# Tuning an antibody Fv against a DUF2000 protein

An aspartate at the end of a short acidic run is the landmark of this site on a DUF2000 domain-containing protein from Bacillota. The binder is an antibody Fv whose first heavy-chain loop gathers around that residue. All structures and binding effects described here are predictions, not measurements.

Target sequence: MKCIMIVDENLPTGIIANTTAALGISLASAVNGLIGKKLLDKDGRTHQGITNIPIPILTLSKEEIKVRYDELLEKQDEDIHVIGFSEIAQKSLNYDDYGVKLLGVSKSEINYLGLCLYGPKKKINKLTGNLKMLR

Starting Fv: VH: QVQLVQSGAELKKPGSSVKVSCKASGYVSVFAIFNWVKQAPGQGLEWIGRIYKNNGFTHYNQDFKDKATLTVDKSTNTAYMELSSLRSEDTAVYYCAREYQDRFPDWGQGTLVTVSS VL: DIQMTQSPSTLSASVGDRVTITCKASENLFVLLSWYQQKPGKAPKLLIYGASILHTGVPSRFSGSGSGTDFTLTISSLQPDDFATYYCGQVNKDSATFGQGTKVEVK

Modelled complex:
């Protein structure tokens, strides 16, 4: 199993950070067992569990992110979790506002700040193998 | 398409237990989620709980948390529901169903469990 | 816990009738509501999801509408195959629940 995130590197750093944070929260809820156990350090202090998998962050242009997301949703491969963070979500006042806005638009009207993909390593590598890392 | 085939009918005495199986065949996702639903004679559908194939994580209806135990064998794509301390009110048809997003597109044929003295 | 209340509990109808069944949820579901058909001795079958989207292979005489807490299933012209019990249902990350059912029977 492999997780990756794809963002538009031309976004402000704070927006990239928020986008990946939001995608990470959504992934942890969508796929159980990604949070590791609590751990002790040498002084006996307890550290809360965090992600138990690596999450590389790759880049694509805004236009390419939209194409990839729309293709993945059309394909509906049930072995791949696909999570998108749209401009509509980012610009909404709250989740109710987001729901109303999203229902009022078609796929052609939606652009994405970032994506998260999770699934079998071979499938994820096939989709993302040529993408560069966020620097 | 996913096909769900359940184990056969069971006749049980009060106080015993029963384990119902639900085998998924066809294209079964690594993220498959099995749900169990009770239907007592002449009654509606009552959700019991769910289990995630990939890691065995479960959610239970509060009314069933002390009655039902859900397990899964991911190597055979088979979900199990064990009912304990059987009583006459546990007499029902029990369905397994595959969850996909916000819905149950696939259902097993049902397993009748009859509890009588 | 989300509670689902259907109306009516039983409905007598003739072939060709327009049939309407309602479902009220105790919480805002947005459009995440499904309808199921069940015939005696058979498993339920998914008819509609997302309040209004027909599942594959479902006849176009079935339609769904609503959002929030109020939802409707409509059969535009009842056929002999449509005499059955109908359930609304919701599924979320914590649980699933069903309405109590509406039996559509021969008048």

Binder residues carry H: or L: for the heavy or light chain, and unprefixed residues belong to the target. Numbering is sequential along each chain.

The aspartate is D79, which initially hydrogen bonds with H:Y27, H:S29 and the backbone of H:V30. Next door, E78 forms a salt bridge with H:R98, while H:F31 lies against a patch including M1, H81 and Y118. Each trial is compared with the reference, meaning the best design so far.

## Trial 1: H:F57I + L:F30L

With H:F57I + L:F30L, the design ranks far worse than the start and is dropped. In the reference, H:F57 in CDR-H2 rests on N32, and L:F30 in CDR-L1 covers G99. The mutant has no reliable pose to inspect. Flat rings may suit these surfaces better than branched side chains, but either mutation could be responsible.

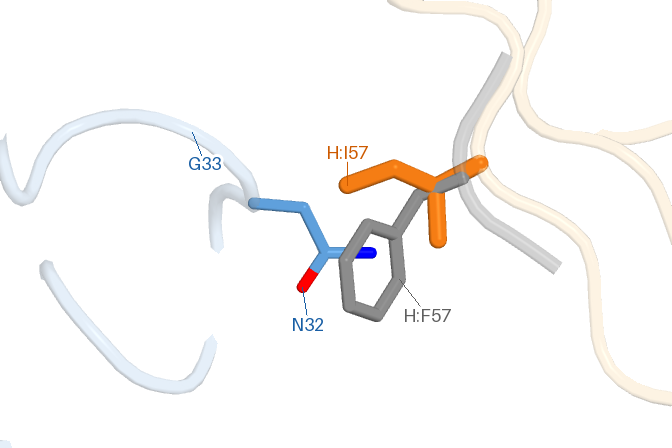
H:F57I beside N32 and G33, with the old side chain gray, the new one orange and target residues blue. In every panel, a dashed line is a polar contact in that particular model; a bond that most other predictions lack is treated as absent in the text.

## Trial 2: H:N54F + H:N55E

H:N54F + H:N55E gives a better predicted binder, which becomes the reference. In CDR-H2, H:N54 only grazes V31, whereas phenylalanine packs against M1. H:E55 keeps the asparagine's packing on N32 and its hydrogen bond to that residue's backbone. Pairing a ring with methionine is a plausible source of the gain, though the two mutations are not separated here.

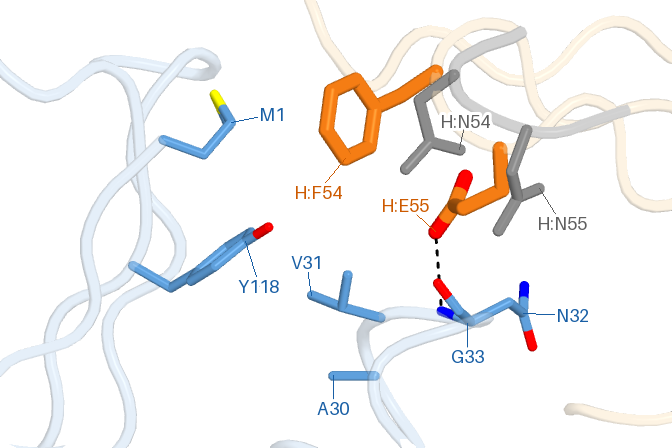
H:N54F + H:N55E with M1, V31, N32 and Y118.

## Trial 3: H:S29T + H:Y100T

By the model, H:S29T + H:Y100T is far less likely to bind, so the reference stands. Both original residues lean on E78, H:S29 from CDR-H1 and H:Y100 from CDR-H3, and the serine also hydrogen bonds to its backbone. An extra methyl might crowd the serine's spot, or the lost ring might matter. Without a trustworthy mutant pose, both remain guesses.

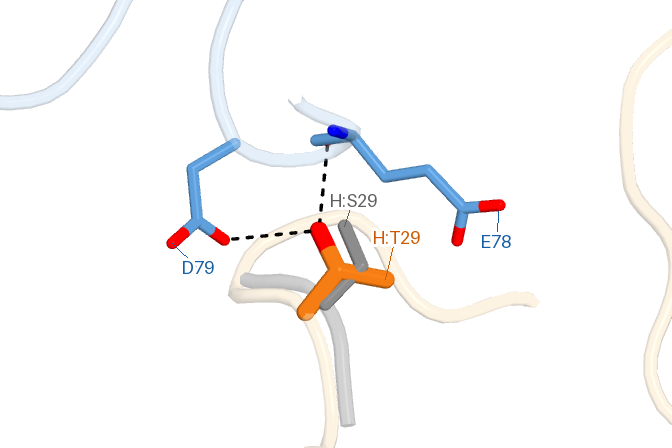
H:S29T next to E78 and D79.

## Trial 4: H:Y52F + H:F54Y

The ranking hardly moves with H:Y52F + H:F54Y, and neither mutation is kept. Position H:52 skims N32 with or without its hydroxyl. H:Y54 retains the M1 contact and adds packing and a hydrogen bond with Y118. A new hydrogen bond need not be a net gain, perhaps because its partners must first give up water.

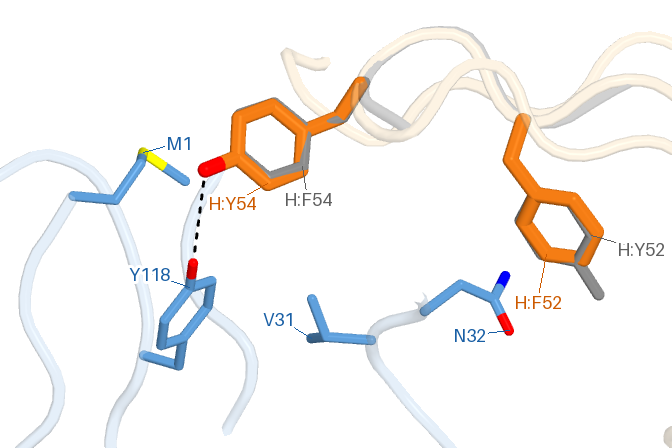
H:Y52F + H:F54Y near M1, V31, N32 and Y118.

## Trial 5: H:V30I

H:V30I makes the modelled interaction stronger and is carried forward. Like valine, the isoleucine in CDR-H1 touches D79 and hydrogen bonds to it through the binder's backbone, but it also reaches M1 and P120. Nearby, H:F54 gains contact with Y118 while H:F31 loses G119. The extra carbon probably fills nonpolar space without disturbing the bond to D79.

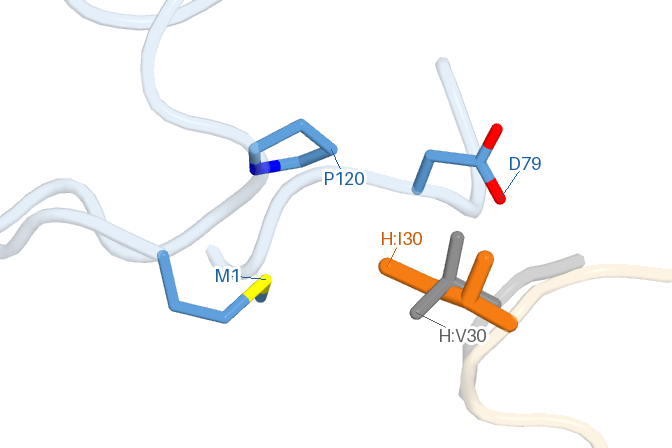
H:V30I among M1, D79 and P120.

## Trial 6: H:F31V

The single mutation H:F31V produces a far poorer predicted binder and is discarded. In the reference, this CDR-H1 phenylalanine spans M1, D79, H81 and Y118. The valine variant cannot be placed with confidence. The likely reading is that hydrophobicity alone is insufficient here, and that the patch needs the reach and broad face of a ring.

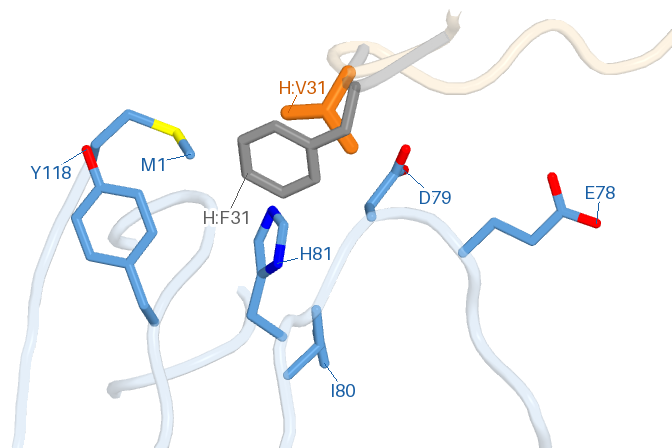
H:F31V with M1, D79, H81 and Y118.

## Trial 7: H:I30V + H:Y100N

H:I30V + H:Y100N ranks worse, leaving the reference in place. Returning to valine gives up M1 and P120, although H:F31 regains G119. H:N100 replaces the tyrosine's packing on E78 with a hydrogen bond. Trial 5 suggests that the reversion accounts for some of the loss, so the asparagine's own effect is unclear.

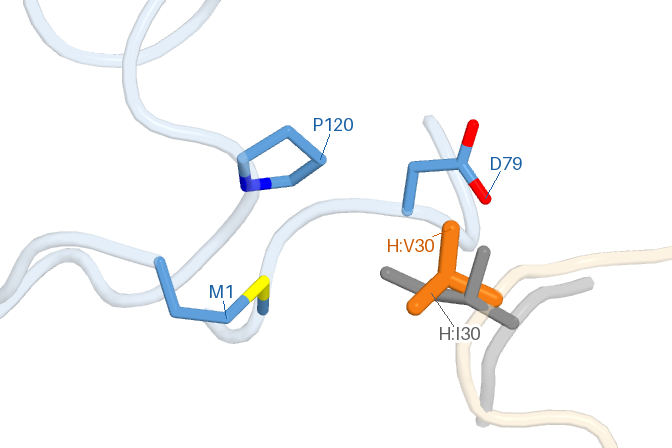
H:I30V beside M1, D79 and P120.

## Trial 8: H:S29I + H:Y52R

The modelled interaction gets weaker with H:S29I + H:Y52R, and the pair is set aside. Isoleucine still touches E78 but lacks the serine's hydrogen bonds to D79 and the E78 backbone. H:R52 merely brushes A30 and N32. Elsewhere, H:I30 loses M1 and H:E55 gains a hydrogen bond to N32. Removing a hydroxyl beside the acidic loop seems costly, though the arginine may contribute.

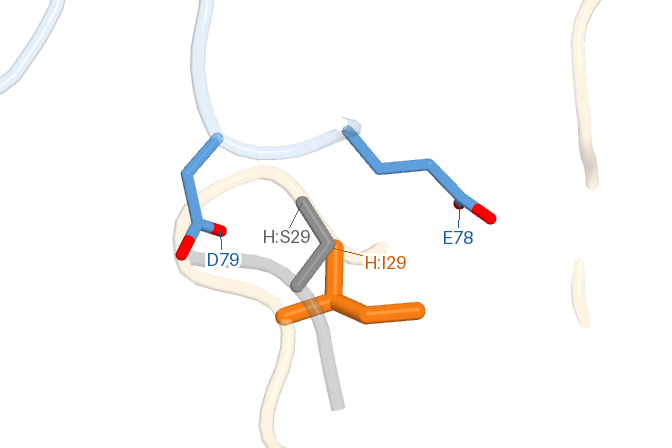
H:S29I alongside E78 and D79.

## Trial 9: H:I30H + H:F54W

Combining H:I30H + H:F54W yields a poorer predicted binder, so neither is retained. Histidine adds a hydrogen bond to D79 but lets go of P120. Tryptophan contacts only M1, where phenylalanine also covers V31 and Y118. H:Y27 gains hydrogen bonds to D77 and K123, and H:F31 picks up G119. These additions apparently cannot make up for a poorer nonpolar fit around M1.

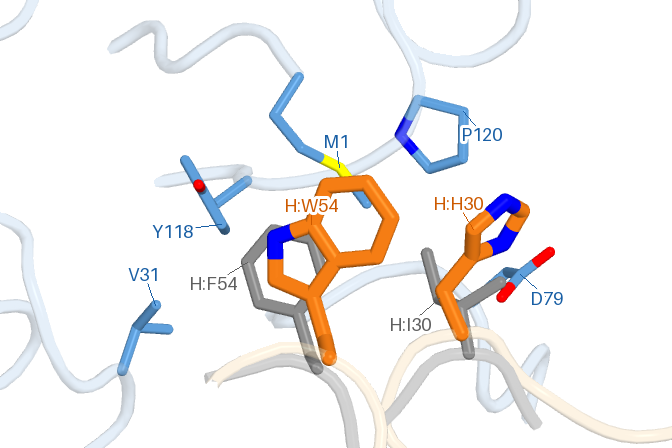
H:I30H + H:F54W with M1, V31, D79, Y118 and P120.

## Trial 10: H:Y52K

H:Y52K is more likely to bind, by the model, and becomes the reference. The CDR-H2 tyrosine makes only glancing contact with N32, whereas lysine hydrogen bonds to it. A flexible chain ending in an amine can presumably bring a donor to this polar loop at an angle that the rigid ring cannot manage.

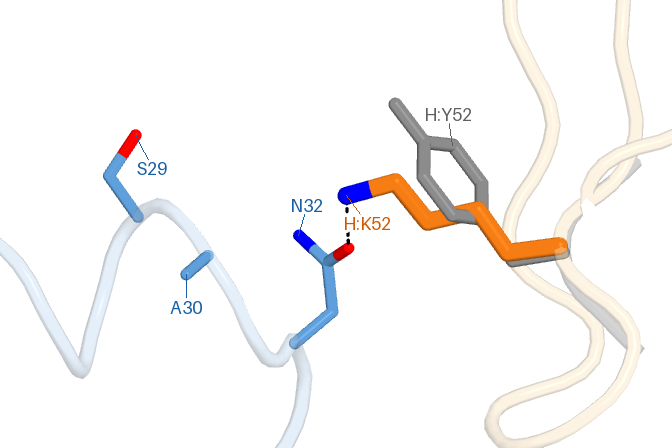
H:Y52K near target residues S29, A30 and N32.

## Trial 11: L:N28K

Predicted binding is about the same with L:N28K, which is not adopted. The CDR-L1 asparagine has no consistent partner on the target, and lysine just reaches D96. The charges are complementary, but such a marginal encounter at the edge of the interface probably contributes little in water.

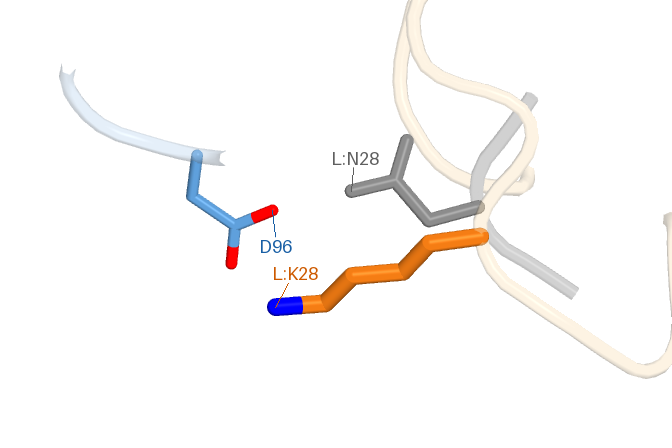
L:N28K and target residue D96.

## Trial 12: H:S29G + H:F31Y

The H:S29G + H:F31Y design ranks worse and goes no further. Glycine loses the serine's packing and backbone hydrogen bond at E78, leaving only faint contact with the acidic loop. Tyrosine preserves the phenylalanine's packing partners and adds hydrogen bonds to the backbones of D79 and Y118. The cost could come from the missing serine, a looser CDR-H1 or burial of the new hydroxyl.

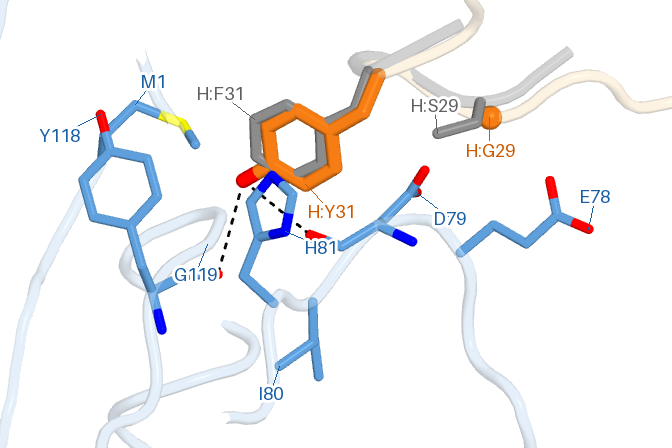
H:S29G + H:F31Y with M1, E78, D79, H81 and Y118.

## Trial 13: H:Q101K + L:L32V

H:Q101K + L:L32V ranks better, and both mutations join the reference. Neither original residue contacts the target steadily. Afterward, H:K101 in CDR-H3 grazes Q76, L:V32 still has no regular partner, and L:F30 trades contact with L103 for D96. These contacts do not really explain the gain. Positive charge near the acidic loop or a subtle shift of CDR-L1 might help.

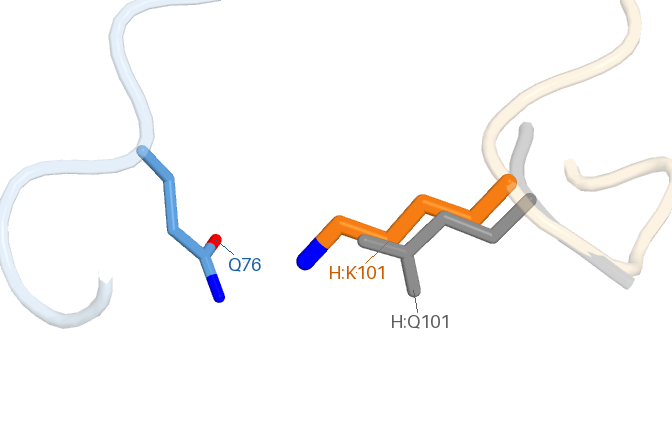
H:Q101K and target residue Q76.

## Trial 14: H:F54L

On its own, H:F54L weakens the modelled interaction, so phenylalanine stays. The ring lies across M1, V31 and Y118, while leucine scarcely reaches M1. Since both side chains are hydrophobic, size and shape are the likely difference. That also fits trial 4, where the similarly shaped tyrosine is tolerated.

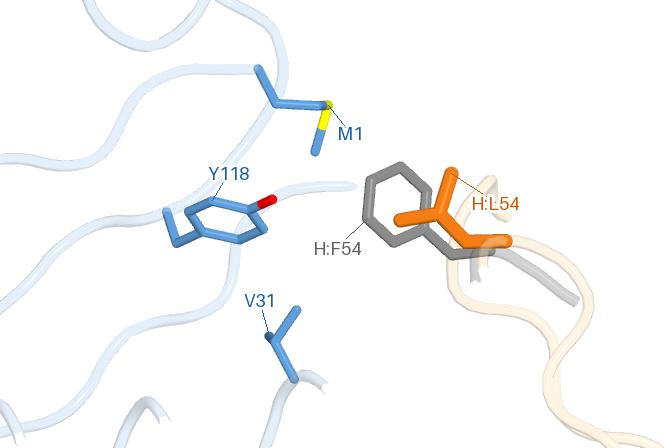
H:F54L beside M1, V31 and Y118.

## Trial 15: H:F31N + H:F54K

A far poorer predicted binder results from H:F31N + H:F54K, and the reference is unchanged. Asparagine hydrogen bonds to H81 and the backbones of E78 and D79, but its packing shrinks to H81 alone. Lysine keeps M1 and loses V31 and Y118. In line with trials 6 and 14, the rings appear to supply coverage that these polar side chains cannot replace.

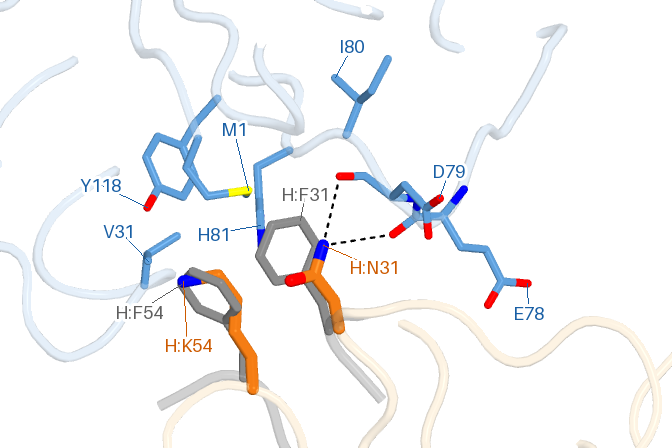
H:F31N + H:F54K with M1, V31, E78, D79, H81 and Y118.

## Trial 16: L:K93N

L:K93N ranks about level with the reference and is not carried forward. The CDR-L3 lysine has only a slight contact with target S29, and asparagine has no lasting contact at all. Meanwhile, H:K52 gains a hydrogen bond to that serine's backbone. Position L:93 looks peripheral to the interface.

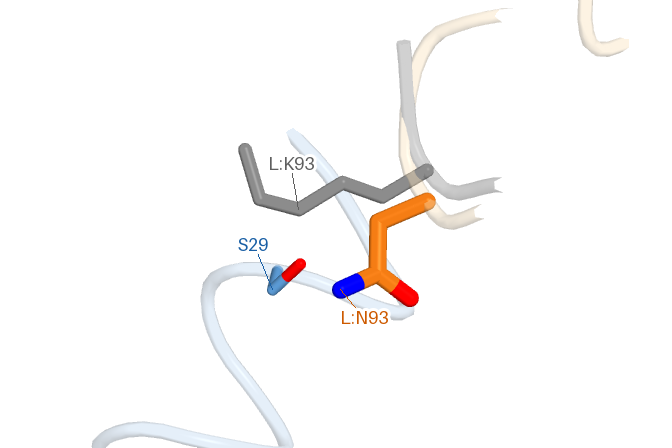
L:K93N and target residue S29.

## Trial 17: H:E55N + L:V31I

The model makes H:E55N + L:V31I less likely to bind, and both mutations are left out. H:N55 hydrogen bonds to the backbones of target V31 and N32 but lacks the glutamate's packing on N32. In CDR-L1, L:I31 rests on L103 just as valine does. The visible change is at H:55, although a cost from the bulkier isoleucine cannot be excluded.

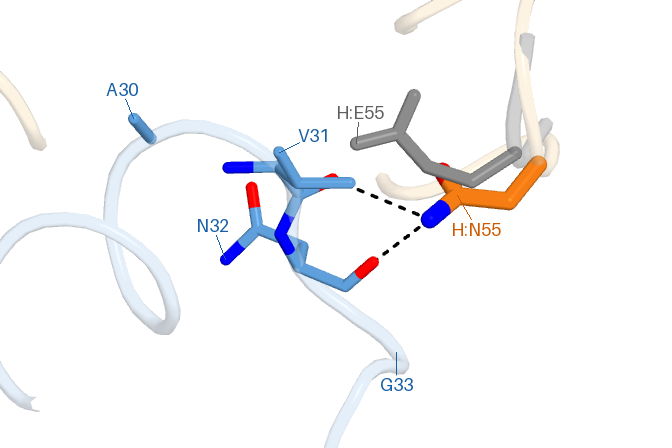
H:E55N along A30, V31, N32 and G33.

## The final design and what the target wants

The best design is the reference from trial 13, which ranks far better than the start and has a confidently predicted interface. It carries H:V30I + H:Y52K + H:N54F + H:N55E + H:Q101K + L:L32V.

Final Fv: VH: QVQLVQSGAELKKPGSSVKVSCKASGYVSIFAIFNWVKQAPGQGLEWIGRIKKFEGFTHYNQDFKDKATLTVDKSTNTAYMELSSLRSEDTAVYYCAREYKDRFPDWGQGTLVTVSS VL: DIQMTQSPSTLSASVGDRVTITCKASENLFVVLSWYQQKPGKAPKLLIYGASILHTGVPSRFSGSGSGTDFTLTISSLQPDDFATYYCGQVNKDSATFGQGTKVEVK

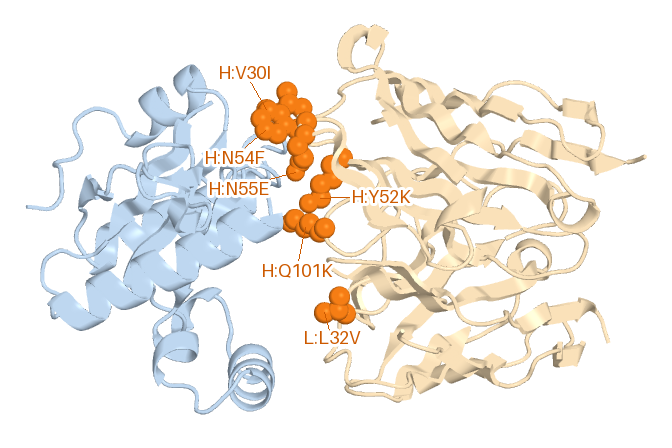
The final complex, with the target pale blue, the binder pale orange and side chains that differ from the start as orange spheres.

Around M1 and Y118, the predictions favor well-fitted nonpolar side chains: phenylalanine at H:31 and H:54, and isoleucine at H:30 reaching P120. Each preference is supported by a single mutation.

At the acidic loop, they favor keeping H:Y27, the small hydroxyl of H:S29 and the H:30 backbone as hydrogen bond donors to D79, with H:R98 and H:Y100 against E78. That advice rests on contacts and paired mutations, so it is less certain.

At N32, the preferred arrangement is a flexible donor, H:K52, supported by H:E55 and the ring of H:F57. The light chain adds nonpolar cover, with L:F30 on D96 and G99 and L:V31 on L103.

The predictions argue against shrinking the rings at H:31 and H:54, and for caution in replacing H:S29 or the other interface aromatics. Above all, they discourage giving up fitted packing to collect hydrogen bonds.